How could a nanobody grip a surface that was acidic in one place and greasy right beside it? That was the problem posed by this site on a bacterial acyl-CoA thioester hydrolase, where a loop rich in carboxylates lay near helices presenting alanine and leucine side chains.

The target sequence: MHTLPIQLRFNDIDTMGHVNNAVIMEFFDLGKARFFHECGFDTDMEDFTVMVVHVEVDFRGQIHLYDNVSVETAVERVGNKSLHLFQRVVKADGTLCAECRTVMSGYSRSAGTSAAIPDAVRALLTA

The starting nanobody: EVQLVESGGGVVQPGGSLRLSCVASRITLSSYNNAWYRQTPGNQRDWLATITRGGRILYADSVKGRFTVSRDNAKNTVYLQMNSLRPEDTALYYCRDWRKSYWGQGTLVTVSS

Structure prediction before any mutation:
């Protein structure tokens, strides 16, 4: 799985002393963005893009300011028009803090509708 | 304006080899993903190979083991070495700079049976 260390910030912590669930969602987004960048899929093609259409998140443990955490990202599968991602937020000691499954749909801007994942993009995501 | 110019196409017998070149101007190819495609009349362009800006190299199953992509940064050129050519490889071949979706004019490869 791709791993991104997270630099926690003071403002990530709510008044209860742990990272807010909404901020954890931002960690998942950053992990996904870094993963796409590093595999070479950080550039929209002229007509093609992917958009999030479904997200499921399980919050398994609290994160505190001085915890050492990372976001892990993997592709579960690439369908004809869909991309299925699995992500985790984990502490350095292996503690599972959150899990996220995301479905993204391919879209053509010119057609204004869903589109098949191009072969070039599929290759970047599965290799 | 960015230009991509493909060259090296021609007529070759089955089993033969050709090396295609794609020379770019007004864009540094190594800063982007570069890809090769081919097209037969009446069909969509088929993706063949990519070299990413990070140097990852990827091939379509139909050409894996027969085609090799490479990049010469000093010449701002991407190459496609095509070996063991077959009649079904007959097509117009294009290079593409992925991020901005620039295409060249294409270079024709004919593998005569």
């Amino acid at each position: 799985m791709h791993t991104l260390p997270i630099q926690l910030r003071f403002n990530d912590i709510d008044t209860m002393g742990h990272v807010n669930n909404a901020v954890i969602m931002e960690f998942f987004d950053l992990g996904k963005a870094r993963f796409f960048h590093e595999c070479g899929f950080d550039t929209d093609m002229e007509d093609f893009t992917v958009m999030v259409v479904h997200v499921e998140v399980d919050f398994r443990g609290q994160i505190h300011l001085y915890d050492n955490v990372s976001v892990e990202t993997a592709v579960e599968r690439v369908g004809n028009k869909s991309l299925h991602l699995f992500q985790r937020v984990v502490k350095a000691d292996g503690t599972l803090c959150a899990e996220c499954r995301t479905v993204m749909s391919g879209y053509s801007r010119s057609a204004g509708t869903s589109a098949a994942i191009p072969d070039a993009v599929r290759a970047l995501l599965t290799a | 304006e960015v230009q991509l110019v493909e060259s090296g196409g021609g007529v070759v017998q089955p089993g033969g080899s050709l090396r295609l070149s794609c020379v770019a101007s007004r864009i540094t190819l190594s800063s982007y993903n570069n890809a090769w495609y081919r097209q037969t009349p009446g069909n969509q362009r088929d993706w063949l190979a990519t070299i990413t800006r990070g140097g990852r190299i990827l091939y379509a199953d139909s050409v894996k083991g027969r085609f090799t992509v490479s990049r010469d940064n000093a010449k701002n050129t991407v190459y496609l070495q095509m070996n063991s050519l077959r009649p079904e490889d007959t097509a117009l071949y294009y290079c593409r700079d992925w991020r901005k979706s620039y295409w060249g004019q294409g270079t024709l490869v004919t593998v005569s049976s």

All structures and shifts in binding here came from computation, not experiment. In the starting model, the binder's Trp47 and Leu58 rested on the helix around target Ala123, while its Asn33 and Arg56 hydrogen-bonded to the target backbone and its Arg53 paired with target Asp42. Each mutant was compared with the parent sequence, the best design up to that point.

## Mutant 1: W98E

Trp98, in the binder's CDR3, lay against target Met45, Val121 and Leu124. Changing it to glutamate brought a predicted gain, and W98E entered the parent sequence. Glu98 hardly reached the target, but its neighbour Arg99 gained a salt bridge to target Asp44 and a backbone hydrogen bond with Glu46. Removing the bulky ring may have let CDR3 settle against the acidic loop.

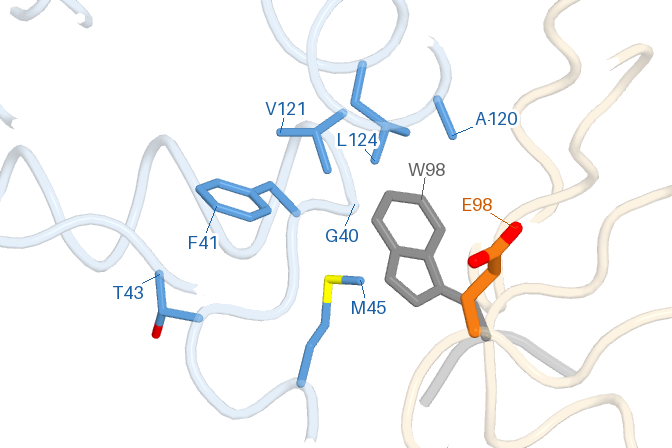
W98E near target Met45, Val121 and Leu124, with the old side chain gray, the new one orange and target residues blue. In every panel, a dashed line is a polar contact in that particular model; some don't hold up in repeat predictions, and the text doesn't count them.

## Mutant 2: L58H and R99L

Leu58 in CDR2 touched target Ala123 and Leu124, while binder Arg99 held target Asp44 and Glu46. This mutant was expected to be a much weaker binder. His58 still reached the helix, but Leu99 lost the arginine's polar contacts, and binder Arg56 lost hydrogen bonds to target Cys39 and Leu124. Either change could have been responsible.

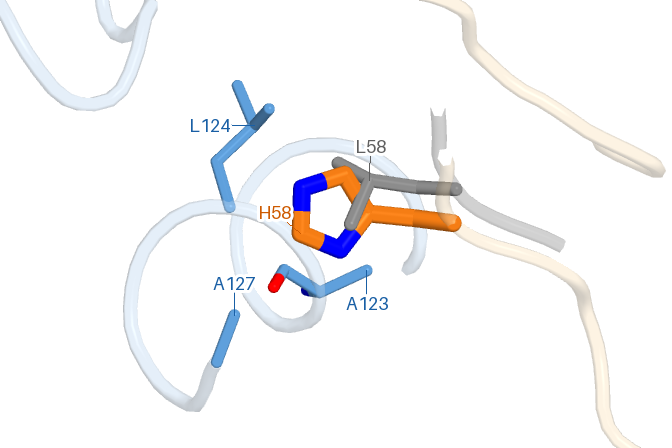
L58H beside target Ala123, Leu124 and Ala127.

## Mutant 3: K100Y

Lys100 in CDR3 only grazed target Glu46. With tyrosine there, the modelled interface deteriorated. The ring made little contact, and binder Arg99 lost its links to target Asp44 and Glu46. That loss apparently outweighed new polar contacts from the binder's Arg53 and Arg96.

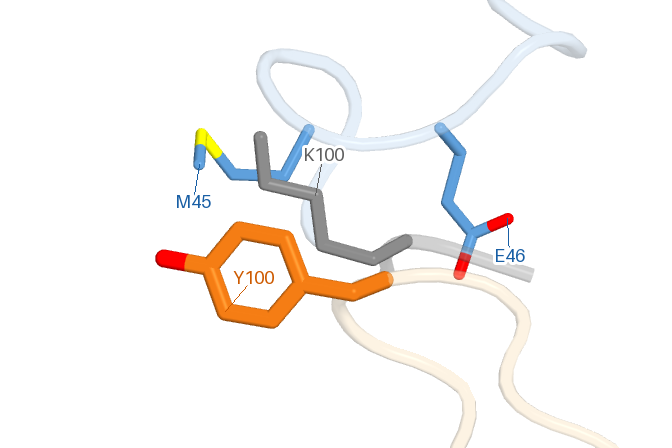
K100Y near target Met45 and Glu46.

## Mutant 4: R56F and R99W

Arg56 in CDR2 hydrogen-bonded to the backbone of target Cys39, Leu124 and Ala127, and binder Arg99 engaged the acidic loop. Making both aromatic left the nanobody far less likely to bind, by the model. No reliable placement emerged, so the loss of the arginines' polar contacts was only a plausible explanation.

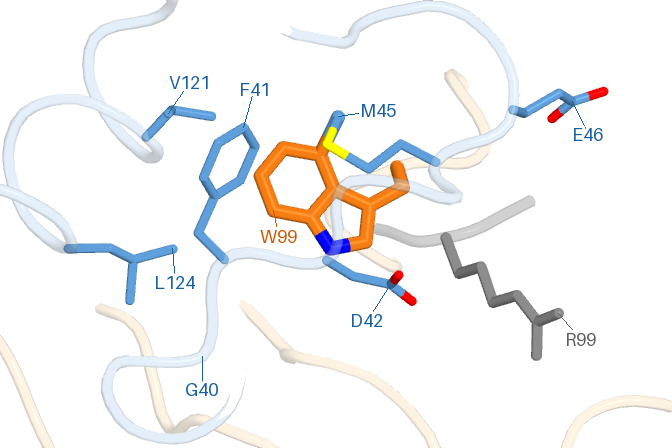
R99W with target Asp42, Met45 and Glu46.

## Mutant 5: L58F

Binder Leu58, resting on target Ala123 and Leu124, became phenylalanine. The predicted loss was large. The ring kept those contacts and added target Ala127, but binder Arg56 lost both its packing and its hydrogen bond with target Leu124. The larger side chain probably crowded the arginine.

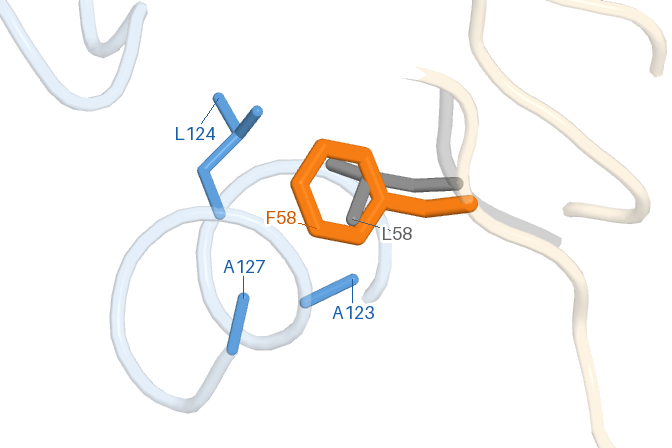
L58F against target Ala123, Leu124 and Ala127.

## Mutant 6: T52I and R53N

In CDR2, Thr52 brushed target Cys39 and Leu124, and Arg53 paired with target Asp42. Changing them together was predicted to be very harmful. Ile52 pressed against target Gly40 and Leu124, but Asn53 found no lasting partner. Binder Arg56 also let go of target Leu124, and binder Arg99 lost its salt bridge, suggesting that added packing was poor compensation for polar contacts.

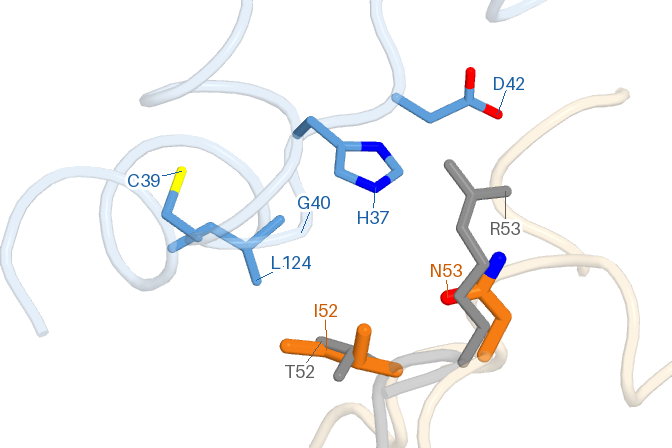
T52I and R53N near target Cys39, Gly40, Asp42 and Leu124.

## Mutant 7: S31R and S101G

Ser31 in CDR1 had no stable contact, and Ser101 in CDR3 skimmed target Glu46 and Asp47. The modelled interface improved, and both changes were carried forward. Neither new residue made much contact, although binder Arg99 now leaned on target Asp42 and binder Arg56 lost its packing on target Leu124. The contacts did not clearly explain the gain.

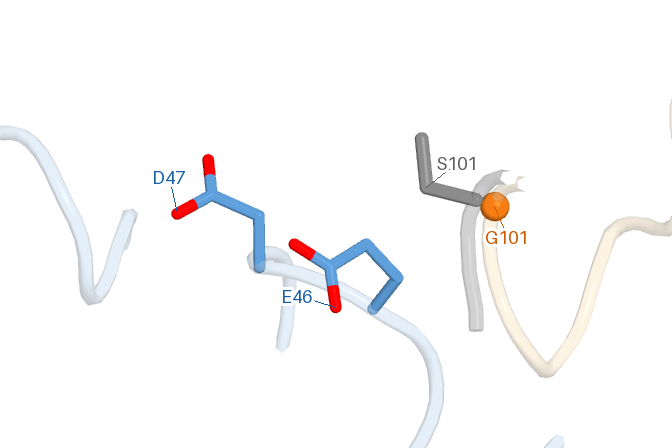
S101G beside target Glu46 and Asp47.

## Mutant 8: K100Y

Tyrosine again replaced binder Lys100, which still only grazed target Glu46 in the new parent sequence. This time the change was predicted to be harmless, though without benefit, and it was not kept. Binder Arg99 retained its salt bridge and traded packing on target Asp42 for a hydrogen bond to the Asp44 backbone. The tyrosine's effect seemed to depend on whether its neighbour stayed engaged.

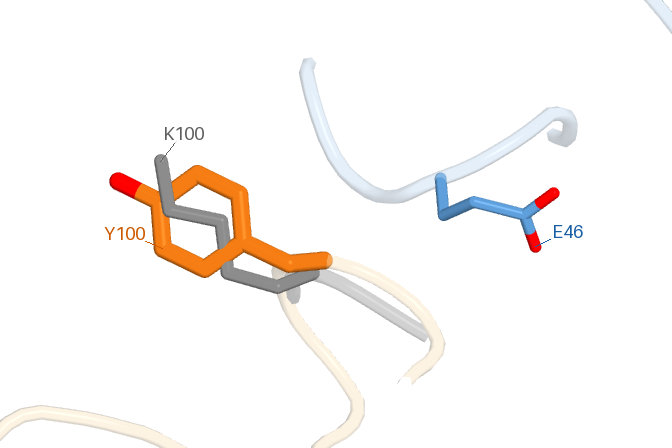
K100Y beside target Glu46.

## Mutant 9: L58V and E98W

Binder Leu58 sat on target Ala123 and Leu124, while binder Glu98 lightly touched target Met45, Glu46 and Ala120. The pair of changes gave a predicted loss. Val58 kept the helix contacts and Trp98 regained its hydrophobic ones, but the binder's Arg53 and Arg99 lost their salt bridges. Given the first mutant, tryptophan was the likelier cause.

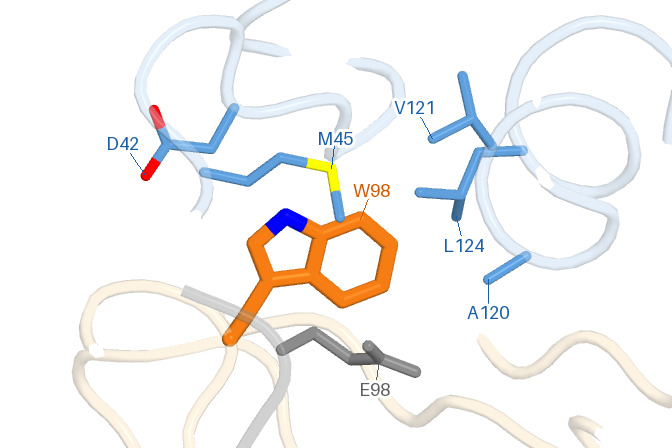
E98W among target Met45, Ala120, Val121 and Leu124.

## Mutant 10: L58V and K100H

Binder Leu58, on target Ala123 and Leu124, again became valine, while binder Lys100, at the edge of target Glu46, became histidine. This mutant was expected to be a stronger binder and became the parent sequence. Binder Thr52 now met target Gly40, and binder Arg56 gained packing on target Leu124 and a hydrogen bond to the Ala127 backbone. Binder Arg53 lost its salt bridge, and Arg99 gave up its pairing with target Asp44. Valine may have left Arg56 more room, though neither change was tested alone.

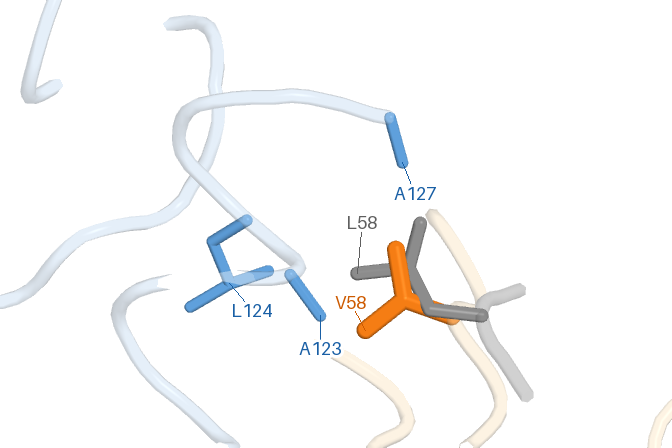
L58V beside target Ala123, Leu124 and Ala127.

## Mutant 11: V58K and E98V

Binder Val58 touched target Ala123 and Leu124, and binder Glu98 now shared a backbone hydrogen bond with target Glu46. With lysine and valine in their places, the modelled interface deteriorated sharply. Lys58 reached the backbone of target Thr126 and Ala127 but left Leu124, Val98 lost the backbone bond, and binder Arg56 loosened. The long lysine may have competed with that arginine.

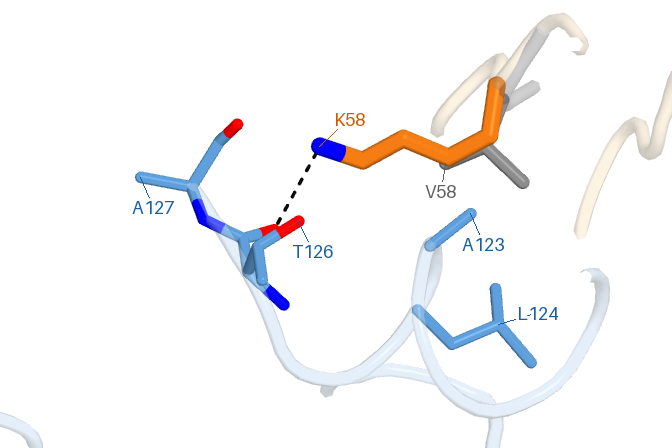
V58K near target Ala123, Leu124, Thr126 and Ala127.

## Mutant 12: N33H

Asn33 in CDR1 hydrogen-bonded to the backbone of target Gly40. Histidine was predicted to be very harmful. It kept that bond, but binder Thr52 lost target Gly40, binder Glu98 lost its bond to target Glu46, and the salt bridges rearranged. The ring perhaps disturbed a closely fitted spot.

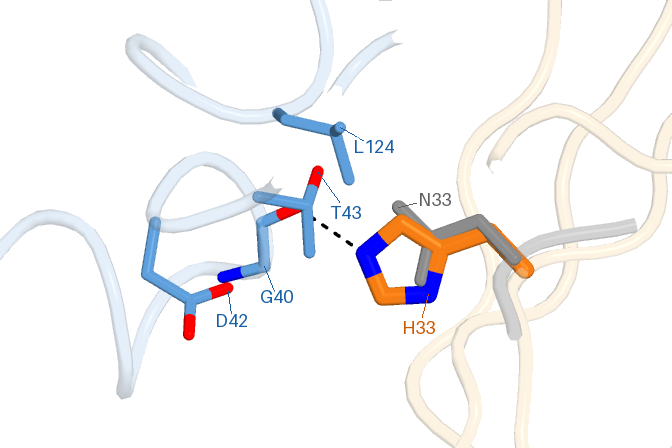
N33H near target Gly40, Asp42 and Thr43.

## Mutant 13: T52Y and E98M

Binder Thr52 lay against target Gly40, and binder Glu98 bonded to the backbone of target Glu46. By the model, this mutant was much less likely to bind. It could not be positioned with confidence. Tyrosine may have been too large for the space, but the methionine could not be excluded as a cause.

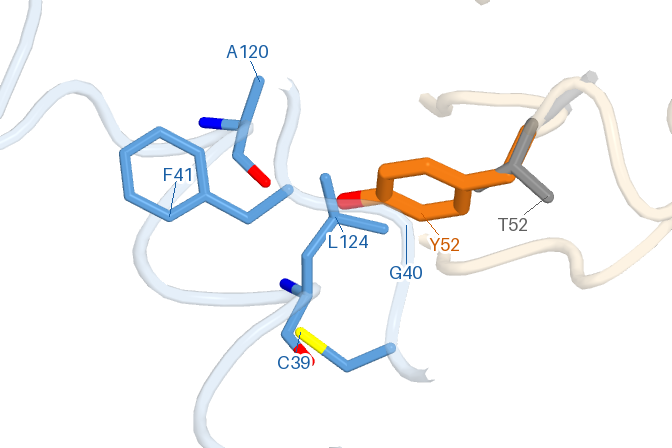
T52Y, laid onto the earlier design's pose, near target Cys39, Gly40 and Leu124.

## Mutant 14: E98W and G101A

Both CDR3 positions faced target Glu46, Glu98 through its backbone bond and Gly101 only faintly. A large predicted loss followed. Trp98 kept the bond and added hydrophobic contacts, and Ala101 touched target Glu46. However, binder Arg99 lost its own backbone bond there and switched from target Asp42 to Asp44. Added bulk again seemed to unsettle CDR3.

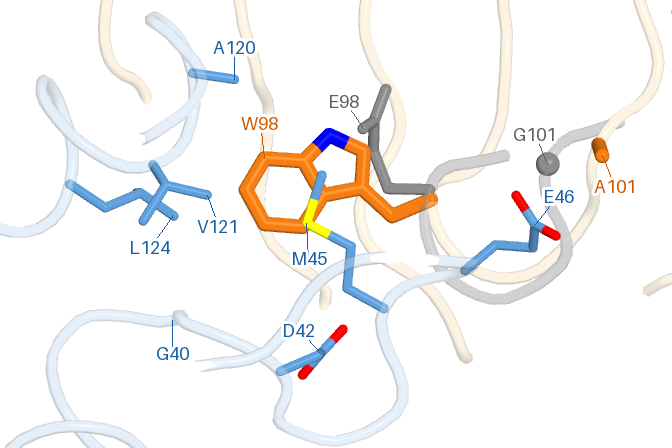
E98W and G101A with target Met45, Glu46, Val121 and Leu124.

## Mutant 15: N33Q

Binder Asn33, bonded to the backbone of target Gly40, was lengthened by one methylene group. The result was expected to be a far weaker binder. Gln33 lost the hydrogen bond and merely brushed target Gly40 and Leu124. Since the amide was the same, its reach probably mattered.

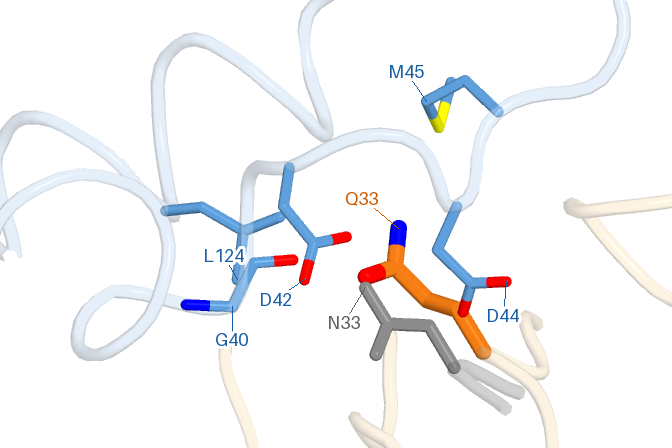
N33Q near target Gly40, Asp42 and Leu124.

## Mutant 16: R56L and E98L

Binder Arg56 bonded to the backbone of target Cys39, Leu124 and Ala127, and binder Glu98 to that of target Glu46. Leucine at both positions produced a steep predicted loss. Those bonds vanished, as did the salt bridges of the binder's Arg96 and Arg99, while Leu98 lay against target Asp44. Nonpolar side chains seemed poorly matched to these polar partners.

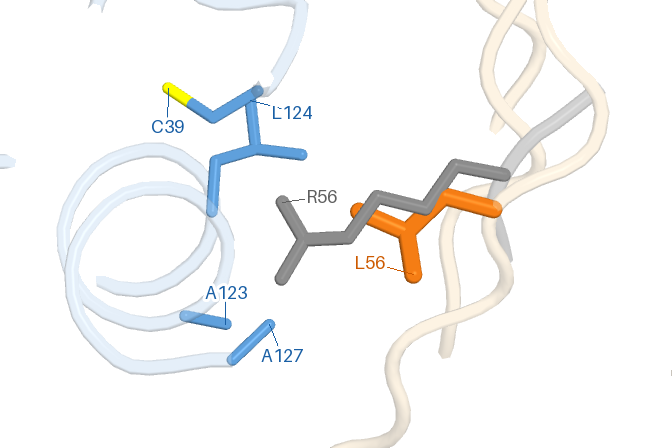
R56L near target Cys39, Leu124 and Ala127.

## Mutant 17: N33S and T52S

The binder's Asn33 and Thr52 both contacted target Gly40. Shrinking them to serine was predicted to be harmful. Ser52 kept its contact, but Ser33 bonded to target Asp42 instead, and binder Arg99 moved from that aspartate to target Asp44. Ser33 was perhaps too short to reach the backbone.

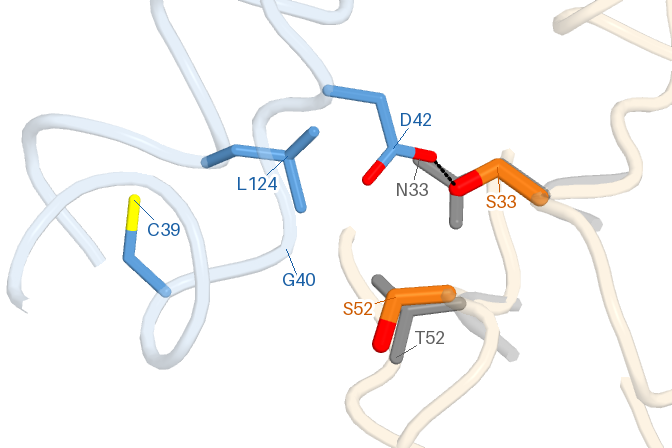
N33S and T52S beside target Gly40 and Asp42.

## Mutant 18: N33D and R56W

Binder Asn33 held the backbone of target Gly40, and binder Arg56 that of target Cys39, Leu124 and Ala127. The model made this mutant far less likely to bind and gave no trustworthy arrangement. Aspartate may have been repelled by the acidic loop, and tryptophan probably could not reproduce arginine's hydrogen bonds.

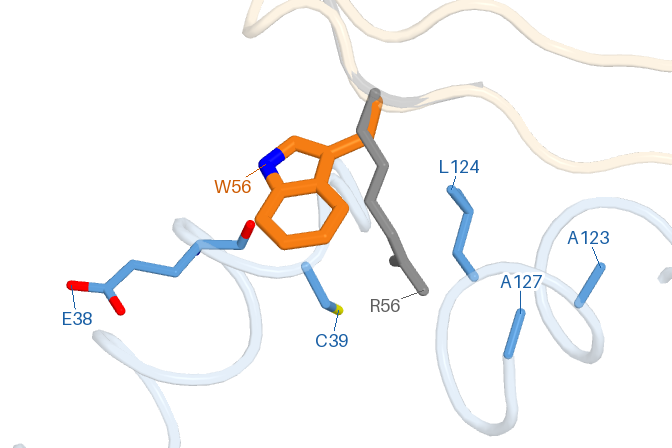
R56W, laid onto the earlier design's pose, near target Cys39, Leu124 and Ala127.

## What the predictions favored

The best design was mutant 10, carrying S31R, L58V, W98E, K100H and S101G. It was expected to be a far stronger binder than the starting nanobody, and its interface was modelled with confidence.

Its sequence: EVQLVESGGGVVQPGGSLRLSCVASRITLSRYNNAWYRQTPGNQRDWLATITRGGRIVYADSVKGRFTVSRDNAKNTVYLQMNSLRPEDTALYYCRDERHGYWGQGTLVTVSS

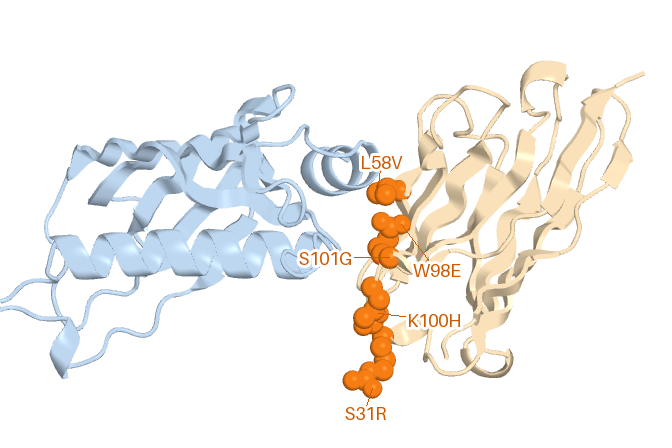
The final complex, with the target pale blue, the binder pale orange and side chains that differ from the start as orange spheres.

The predictions favored polar contacts with the target's backbone and acids. Binder Asn33 bonded to target Gly40, with the compact Thr52 packed alongside, and binder Arg56 linked the backbone of target Cys39 to that of Leu124 and Ala127. In CDR3, Arg96 and Arg99 paired with target Glu46 and Asp42, respectively, while Glu98 and Arg99 bonded backbone to backbone with target Glu46. Hydrophobic packing belonged on the helix, supplied by framework Trp47, which was never varied, and a modest aliphatic residue at binder position 58.

The predictions disfavored tryptophan at binder position 98, phenylalanine at 58 and every replacement tried for Asn33. Mutants that enlarged Thr52 or removed Arg56 or Arg99 also fared badly, though always with a second change. Above all, they argued against adding hydrophobic bulk where it cost the binder its hydrogen bonds and salt bridges.